Design review of a minibinder against a DUF1904 domain-containing protein

The target is a small protein containing DUF1904, a domain of unknown function. Its binding site is made mostly of loops, together with part of a helix and a short strand near the C-terminus.

Target sequence: MPFIRFKGFTGPQLEEVVPRITEQFALITNIPRERMKAERHDVQALTPSPASVEILMFQRDQEIHNRIASSMQAILEEADLPDVHIFFNILSPALYYKQGKPLTDYRLD

Starting binder, 75 residues: QPLTTTAADLRNPNFRRYMELEHRRRRRGGGATEEEAEEEAELAGDEAAQLAKAFASQLSDEQFDDIYEAMLALP

In the starting design, the binder's fifth helix lies across a surface that mixes positive charge (target Arg35, Arg60 and Lys98) with nonpolar side chains (target Ile31, Pro32, Phe58 and Pro93). The binder's fourth helix and N-terminal strand meet target Tyr106 to Leu108, and its second helix reaches the loop around target Asn30. All structures and binding outcomes here are computed, and none has been confirmed by measurement.

1. The first mutant changes binder Gln58 to Arg, in the fourth helix, where the glutamine rests against target Leu108. Predicted binding after this change is better than that of the starting design. The arginine keeps the Leu108 contact and adds a hydrogen bond to the backbone of target Asp109, although binder Pro2 and Thr4 lose their packing. Its longer reach probably lets it lie along the leucine while donating a hydrogen bond beyond it. This mutant becomes the current lead.

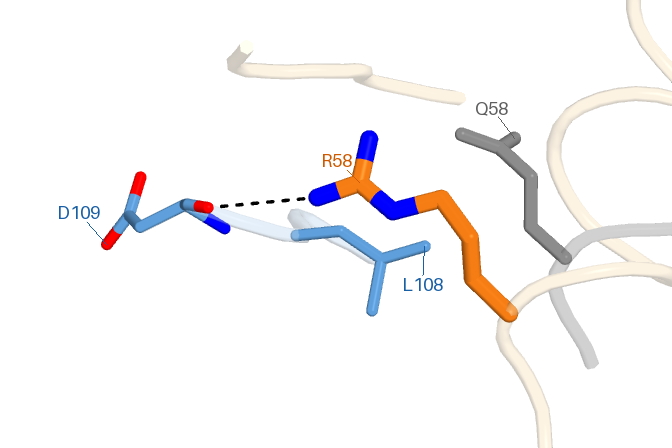
Binder Gln58 to Arg beside target Leu108 and Asp109, with the old side chain in gray, the new one in orange and target residues in blue. In every panel, a dashed line is a polar contact in that particular model; the text goes by what most predictions agree on, which may be fewer bonds.

2. Binder His23 to Arg alters a second-helix residue that only grazes target Asn30 in the current lead. For binding to the target, the change is predicted to be neutral. The arginine lies against Asn30 and hydrogen bonds to both its side chain and its backbone. The cost of ordering a flexible side chain and stripping its water may cancel those gains. His23 stays.

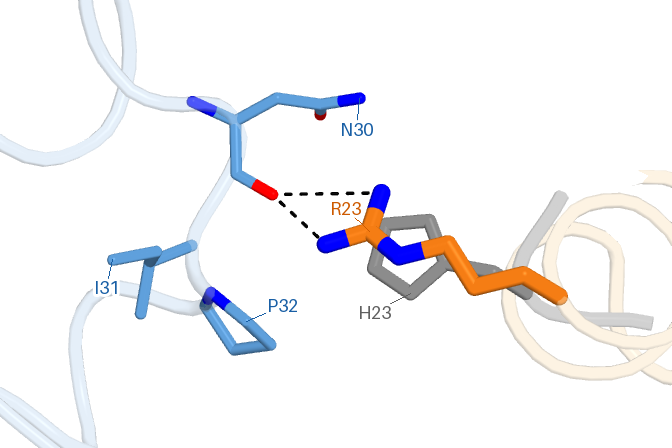
Binder His23 to Arg, with target Asn30, Ile31 and Pro32.

3. Binder Ala70 to Leu enlarges a fifth-helix residue that sits against target Pro93. Given this change, the binder is expected to bind the target about as well as before. The leucine reaches target Tyr106 as well as Pro93, but other contacts with that tyrosine rearrange: binder Thr5 and Leu10 gain packing, Thr5 and Gln63 lose hydrogen bonds, and Phe55 loses contact. The added bulk seems to trade one set of interactions for another, and Ala70 is kept.

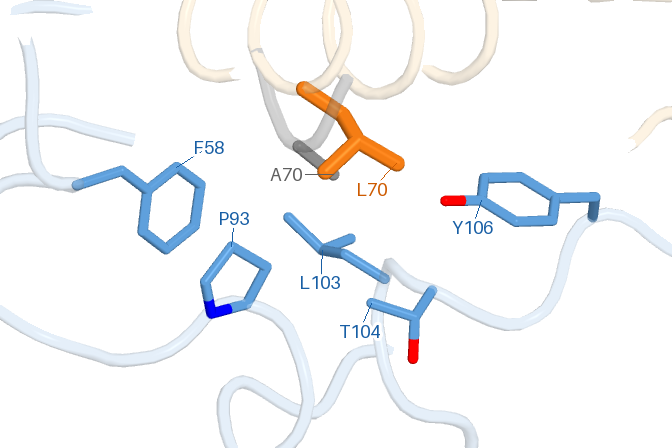
Binder Ala70 to Leu among target Phe58, Pro93, Leu103, Thr104 and Tyr106.

4. Binder Leu3 to Trp falls in the N-terminal strand, where the leucine pairs with target Leu108 through a backbone hydrogen bond. This change pushes predicted binding downward. The pairing survives and binder Thr4 gains contact with target Arg107, but the indole adds no packing, and binder Arg58 loses its bond to target Asp109. The large ring may unsettle the target's tail while offering nothing in return. Leu3 stays.

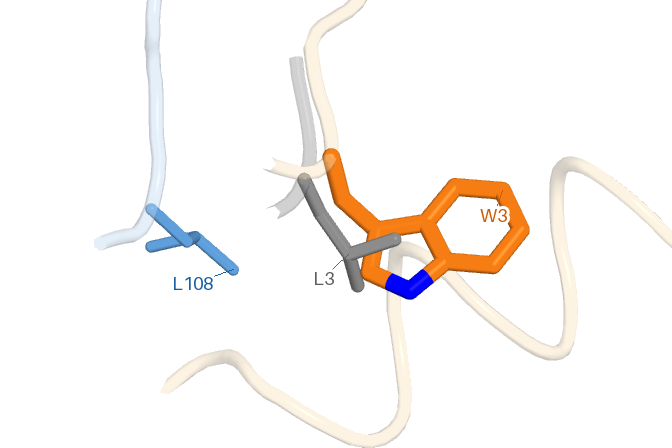
Binder Leu3 to Trp next to target Leu108.

5. Further along that strand, binder Thr5 to Trp replaces a residue whose backbone hydrogen bonds to that of target Tyr106. Modelled binding afterward is on par with that of the current lead. The tryptophan leans on Tyr106 in place of the backbone bond. Binder Pro2 and Thr4 pick up target Arg107, while binder Phe55 leaves Tyr106. Gains and losses plausibly balance, and the change is not carried forward.

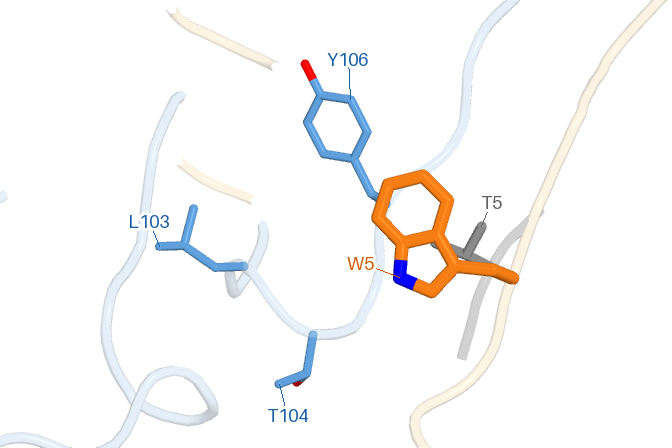
Binder Thr5 to Trp, with target Leu103, Thr104 and Tyr106.

6. Binder Leu59 to Phe lies in the loop before the fifth helix, where the leucine touches target Tyr106 and Leu108. For binding, the change is computed to be detrimental. The ring touches the same residues, while binder Phe55 loses its packing and Gln63 its hydrogen bond with target Tyr106. Mutant 3 loses those too without penalty, so they are an incomplete explanation; a flat ring may simply fit here less well than leucine. Leu59 is retained.

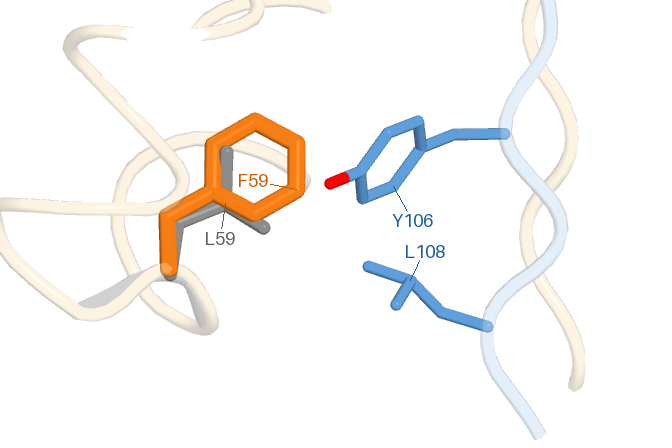
Binder Leu59 to Phe beside target Tyr106 and Leu108.

7. Binder Asp65 to Tyr replaces a fifth-helix residue that lies against target Arg35 without forming a salt bridge. With this change, the binder is predicted to bind the target far better. The tyrosine covers target Ile31 and Pro32 as well as Arg35. Binder Tyr68 also settles onto Ile31, and binder His23 bonds to the backbone of target Asn30. An aromatic ring probably suits this largely nonpolar patch much better than a carboxylate, which is costly to shield from water. This mutant becomes the current lead, carrying Arg58 and Tyr65.

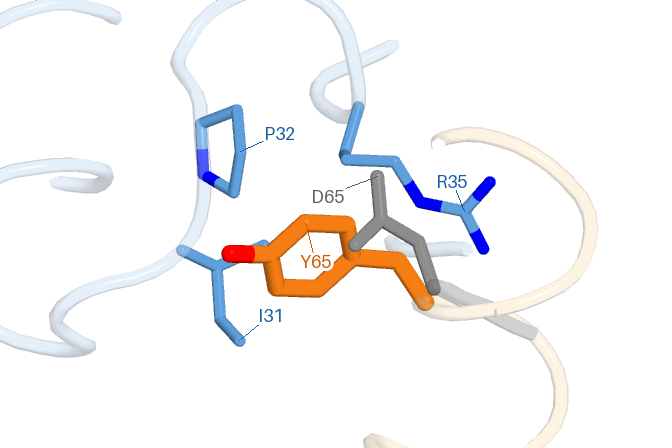
Binder Asp65 to Tyr, with target Ile31, Pro32 and Arg35.

8. Binder Pro2 to Val alters the N-terminal loop, where the proline has only glancing contact with target Leu108 and Asp109. The change moves predicted binding essentially nowhere. The valine meets target Arg107, and binder Thr5 and Phe55 gain contacts with target Tyr106. Packing so near a chain end may be too loose to matter. The binder keeps Pro2.

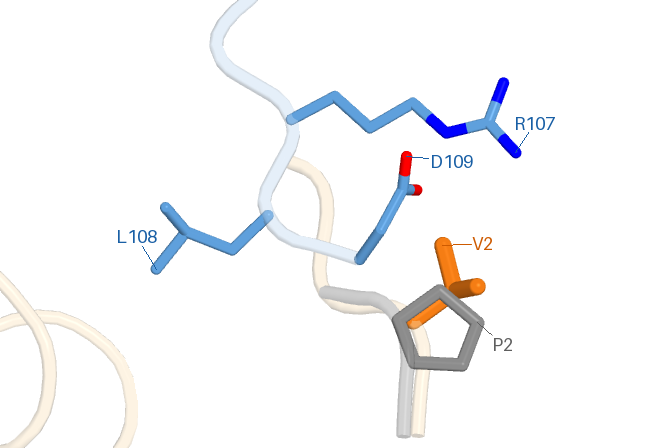
Binder Pro2 to Val near target Arg107, Leu108 and Asp109.

9. This mutant combines binder Glu69 to Leu and Leu72 to Asp, both in the fifth helix. Glu69 hydrogen bonds to the backbone of target Met1, touches target Met1, Ile31 and Phe58, and forms a salt bridge with target Arg35; Leu72 rests on target Arg60. Predicted binding after the pair is worse than that of the current lead. Leu69 keeps Ile31 and Phe58 but loses the polar interactions, while Asp72 gains a salt bridge with Arg60. Losing the polar tip at position 69 is a plausible cause, though neither change is tested alone. Both are dropped.

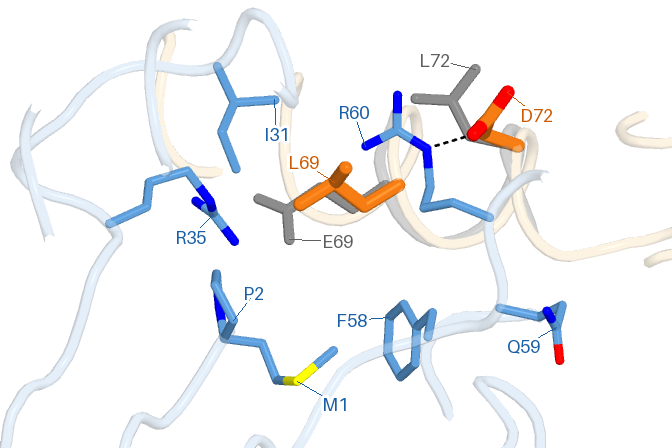
Binder Glu69 to Leu and Leu72 to Asp, with target residues including Met1, Ile31, Arg35, Phe58 and Arg60.

10. Binder Gln63 to Glu puts a charge on a fifth-helix residue that lies against target Tyr106. For binding, this is predicted to be neutral. The glutamate holds the same contact, and binder Phe55 regains the tyrosine. The two side chains are nearly alike in shape and the new charge finds no partner, which probably explains the indifference. The current lead is unchanged.

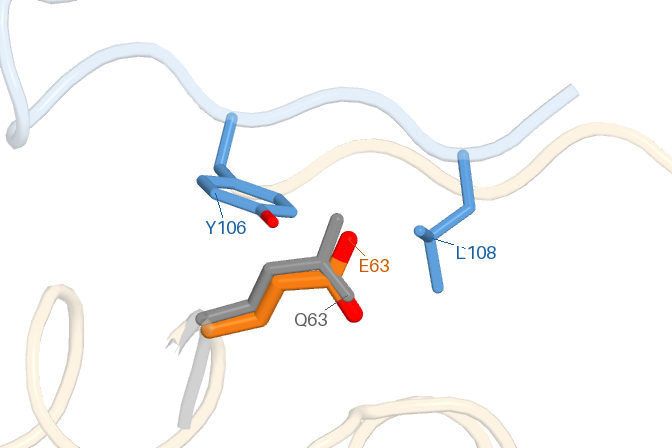
Binder Gln63 to Glu beside target Tyr106 and Leu108.

11. Binder Arg58 to Gln is now combined with Gln63 to Glu. Arg58 touches target Leu108 and bonds to the backbone of target Asp109, while Gln63 touches target Tyr106. Given both changes, the binder is expected to bind the target worse. Both positions keep their packing, but the Asp109 bond disappears. Since Gln63 to Glu is neutral alone, the loss points to removal of the arginine, in agreement with mutant 1. Arg58 stays, and neither change is adopted.

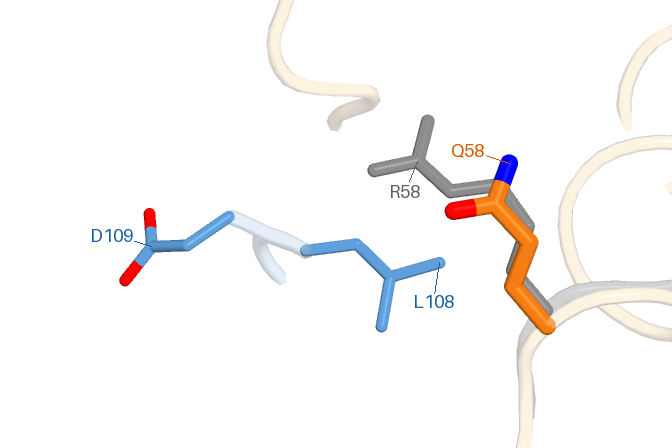
Binder Arg58 to Gln, with target Leu108 and Asp109.

12. Binder Thr4 to Trp enlarges a strand residue that contacts target Arg107. Computed binding basically stays where it is. The tryptophan also contacts only Arg107, and binder Phe55 returns to target Tyr106. Much of the larger ring probably remains in solvent, where it contributes little. Thr4 is kept.

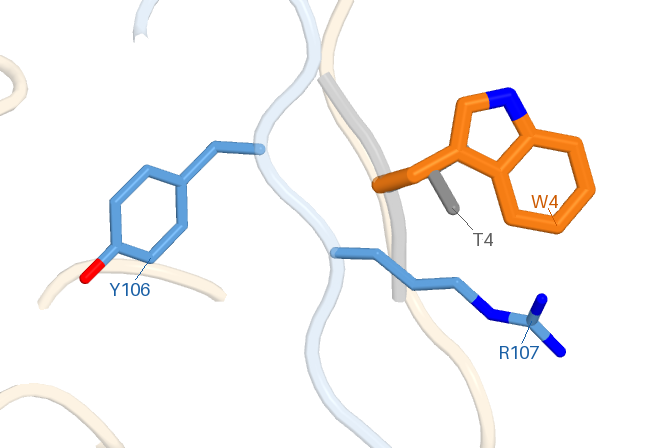
Binder Thr4 to Trp near target Tyr106 and Arg107.

13. Binder Leu74 to Pro sits in the C-terminal loop, where the leucine just brushes target Thr104. Predicted binding after the change is level with that of the current lead. The proline meets target Gln59, and binder Thr5 and Arg27 gain hydrogen bonds to the target backbone, but binder Ala73 loses target Phe58. This end of the chain seems able to rearrange at little net cost or benefit. Leu74 stays.

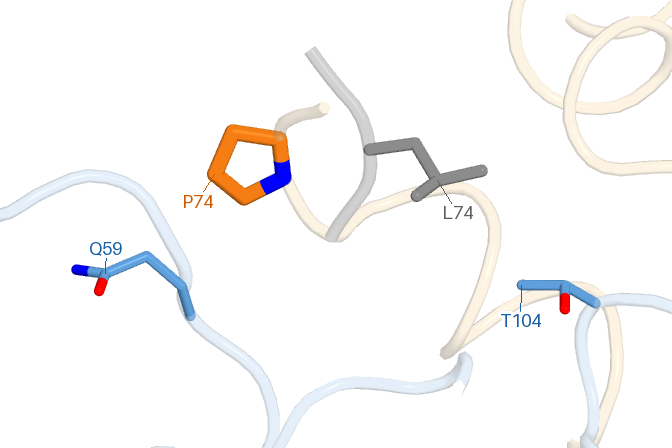
Binder Leu74 to Pro, with target Gln59 and Thr104.

14. Binder Glu62 to Asp and Gln63 to Asp come together at the start of the fifth helix. Glu62 has a salt bridge with target Lys98 and a backbone hydrogen bond to target Arg35, and Gln63 touches target Tyr106. For binding, the pair is predicted to be beneficial. Asp62 keeps those interactions and adds a salt bridge with Arg35, while Asp63 exchanges Tyr106 for a salt bridge with Lys98. Binder Asp66 also gains a bond to the backbone of target Met1. Short acidic side chains appear to match this basic patch well, although the credit cannot be divided between them. Both join the current lead.

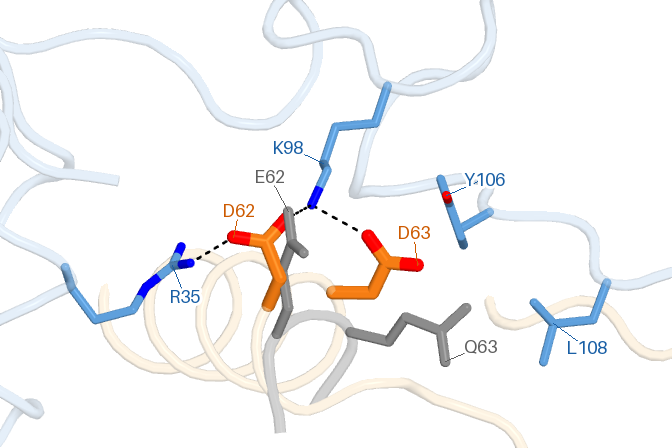
Binder Glu62 to Asp and Gln63 to Asp, with target Arg35, Lys98, Tyr106 and Leu108.

15. Binder Leu72 to Tyr replaces the fifth-helix residue resting on target Arg60. With this change, the binder is predicted to bind the target worse. The tyrosine still touches Arg60 and some contacts are gained elsewhere, so the contacts do not explain the decline. Leu72 is retained.

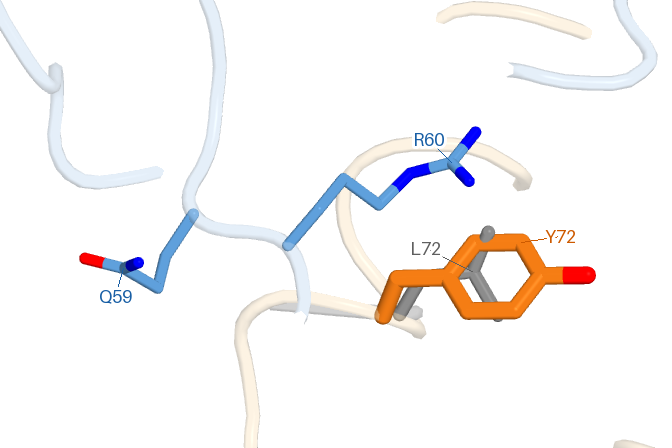
Binder Leu72 to Tyr beside target Gln59 and Arg60.

16. Binder Glu69 to Gln removes a charge from the fifth helix. In the current lead, the glutamate bonds to the backbone of target Met1 and touches target Ile31 and Phe58, but no longer pairs with target Arg35. The change pushes predicted binding upward. Glutamine keeps the same contacts, so the likely advantage is that a neutral amide supplies the hydrogen bond without burying a charge near the binder's other acidic residues. The leucine in mutant 9 also removes the charge, but cannot make that bond. Gln69 enters the current lead.

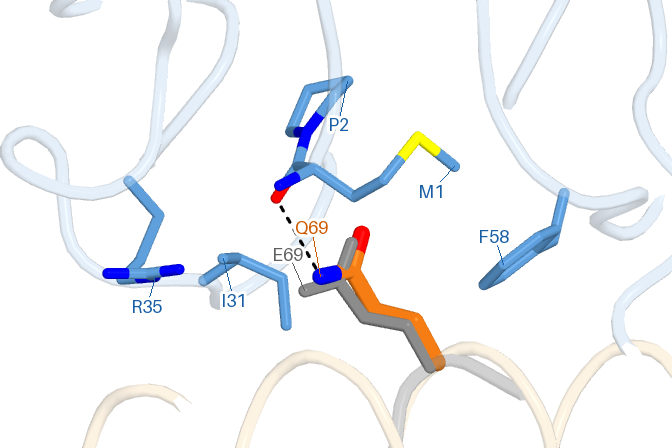
Binder Glu69 to Gln among target Met1, Pro2, Ile31, Arg35 and Phe58.

17. Binder Ala73 to Tyr enlarges the last residue of the fifth helix, which nestles against target Phe58 and Gln59. This pushes modelled binding downward. The tyrosine keeps both contacts and adds target Pro93, while neighboring binder Leu74 loses target Thr104. The ring may be too bulky for the helix end to sit closely, though the contacts alone do not establish that. Ala73 stays.

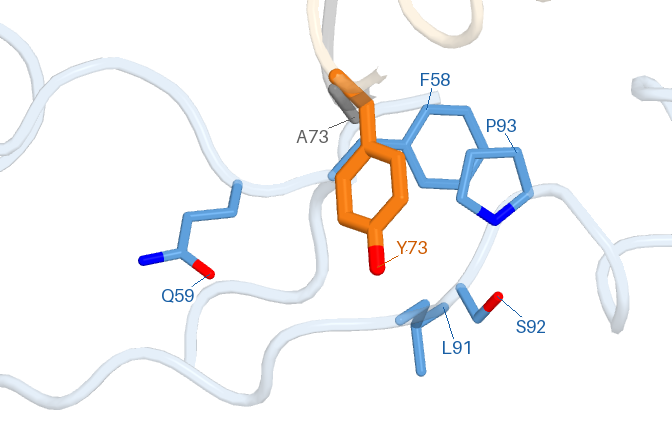
Binder Ala73 to Tyr, with target Phe58, Gln59, Leu91, Ser92 and Pro93.

The best design overall is mutant 16, which carries Gln58 to Arg, Glu62 to Asp, Gln63 to Asp, Asp65 to Tyr and Glu69 to Gln. It is predicted to bind far better than the starting design, and its interface is modelled with confidence.

Final binder sequence: QPLTTTAADLRNPNFRRYMELEHRRRRRGGGATEEEAEEEAELAGDEAAQLAKAFASRLSDDDFYDIYQAMLALP

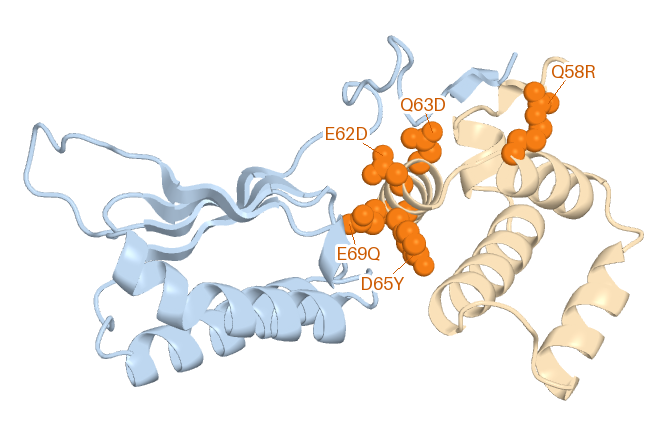
The final complex, with the target in pale blue, the binder in pale orange and side chains that differ from the start as orange spheres.

Against this target, the predictions favor a fifth helix whose chemistry follows the surface beneath it. The largest predicted gain comes from tyrosine at binder position 65, covering target Ile31, Pro32 and Arg35. Aspartates at binder positions 62 and 63, favored as a pair, join binder Asp66 around target Arg35 and Lys98. Binder position 69 does best with a neutral, polar side chain that hydrogen bonds to the backbone of target Met1. Outside that helix, arginine is favored at binder position 58, where it spans target Leu108 and the backbone of Asp109.

The predictions give little support to adding bulk for its own sake. They disfavor the aromatic replacements tried at binder Leu3, Leu59, Leu72 and Ala73, as well as leucine at 69 combined with aspartate at 72. The changes tried at binder positions 2, 4, 5, 23, 70 and 74 leave predicted binding about the same, even where they add contacts. What the predictions favor is an aromatic ring on the nonpolar patch, acidic groups where they have basic partners, and preserved hydrogen bonds from binder positions 58 and 69 to the target backbone.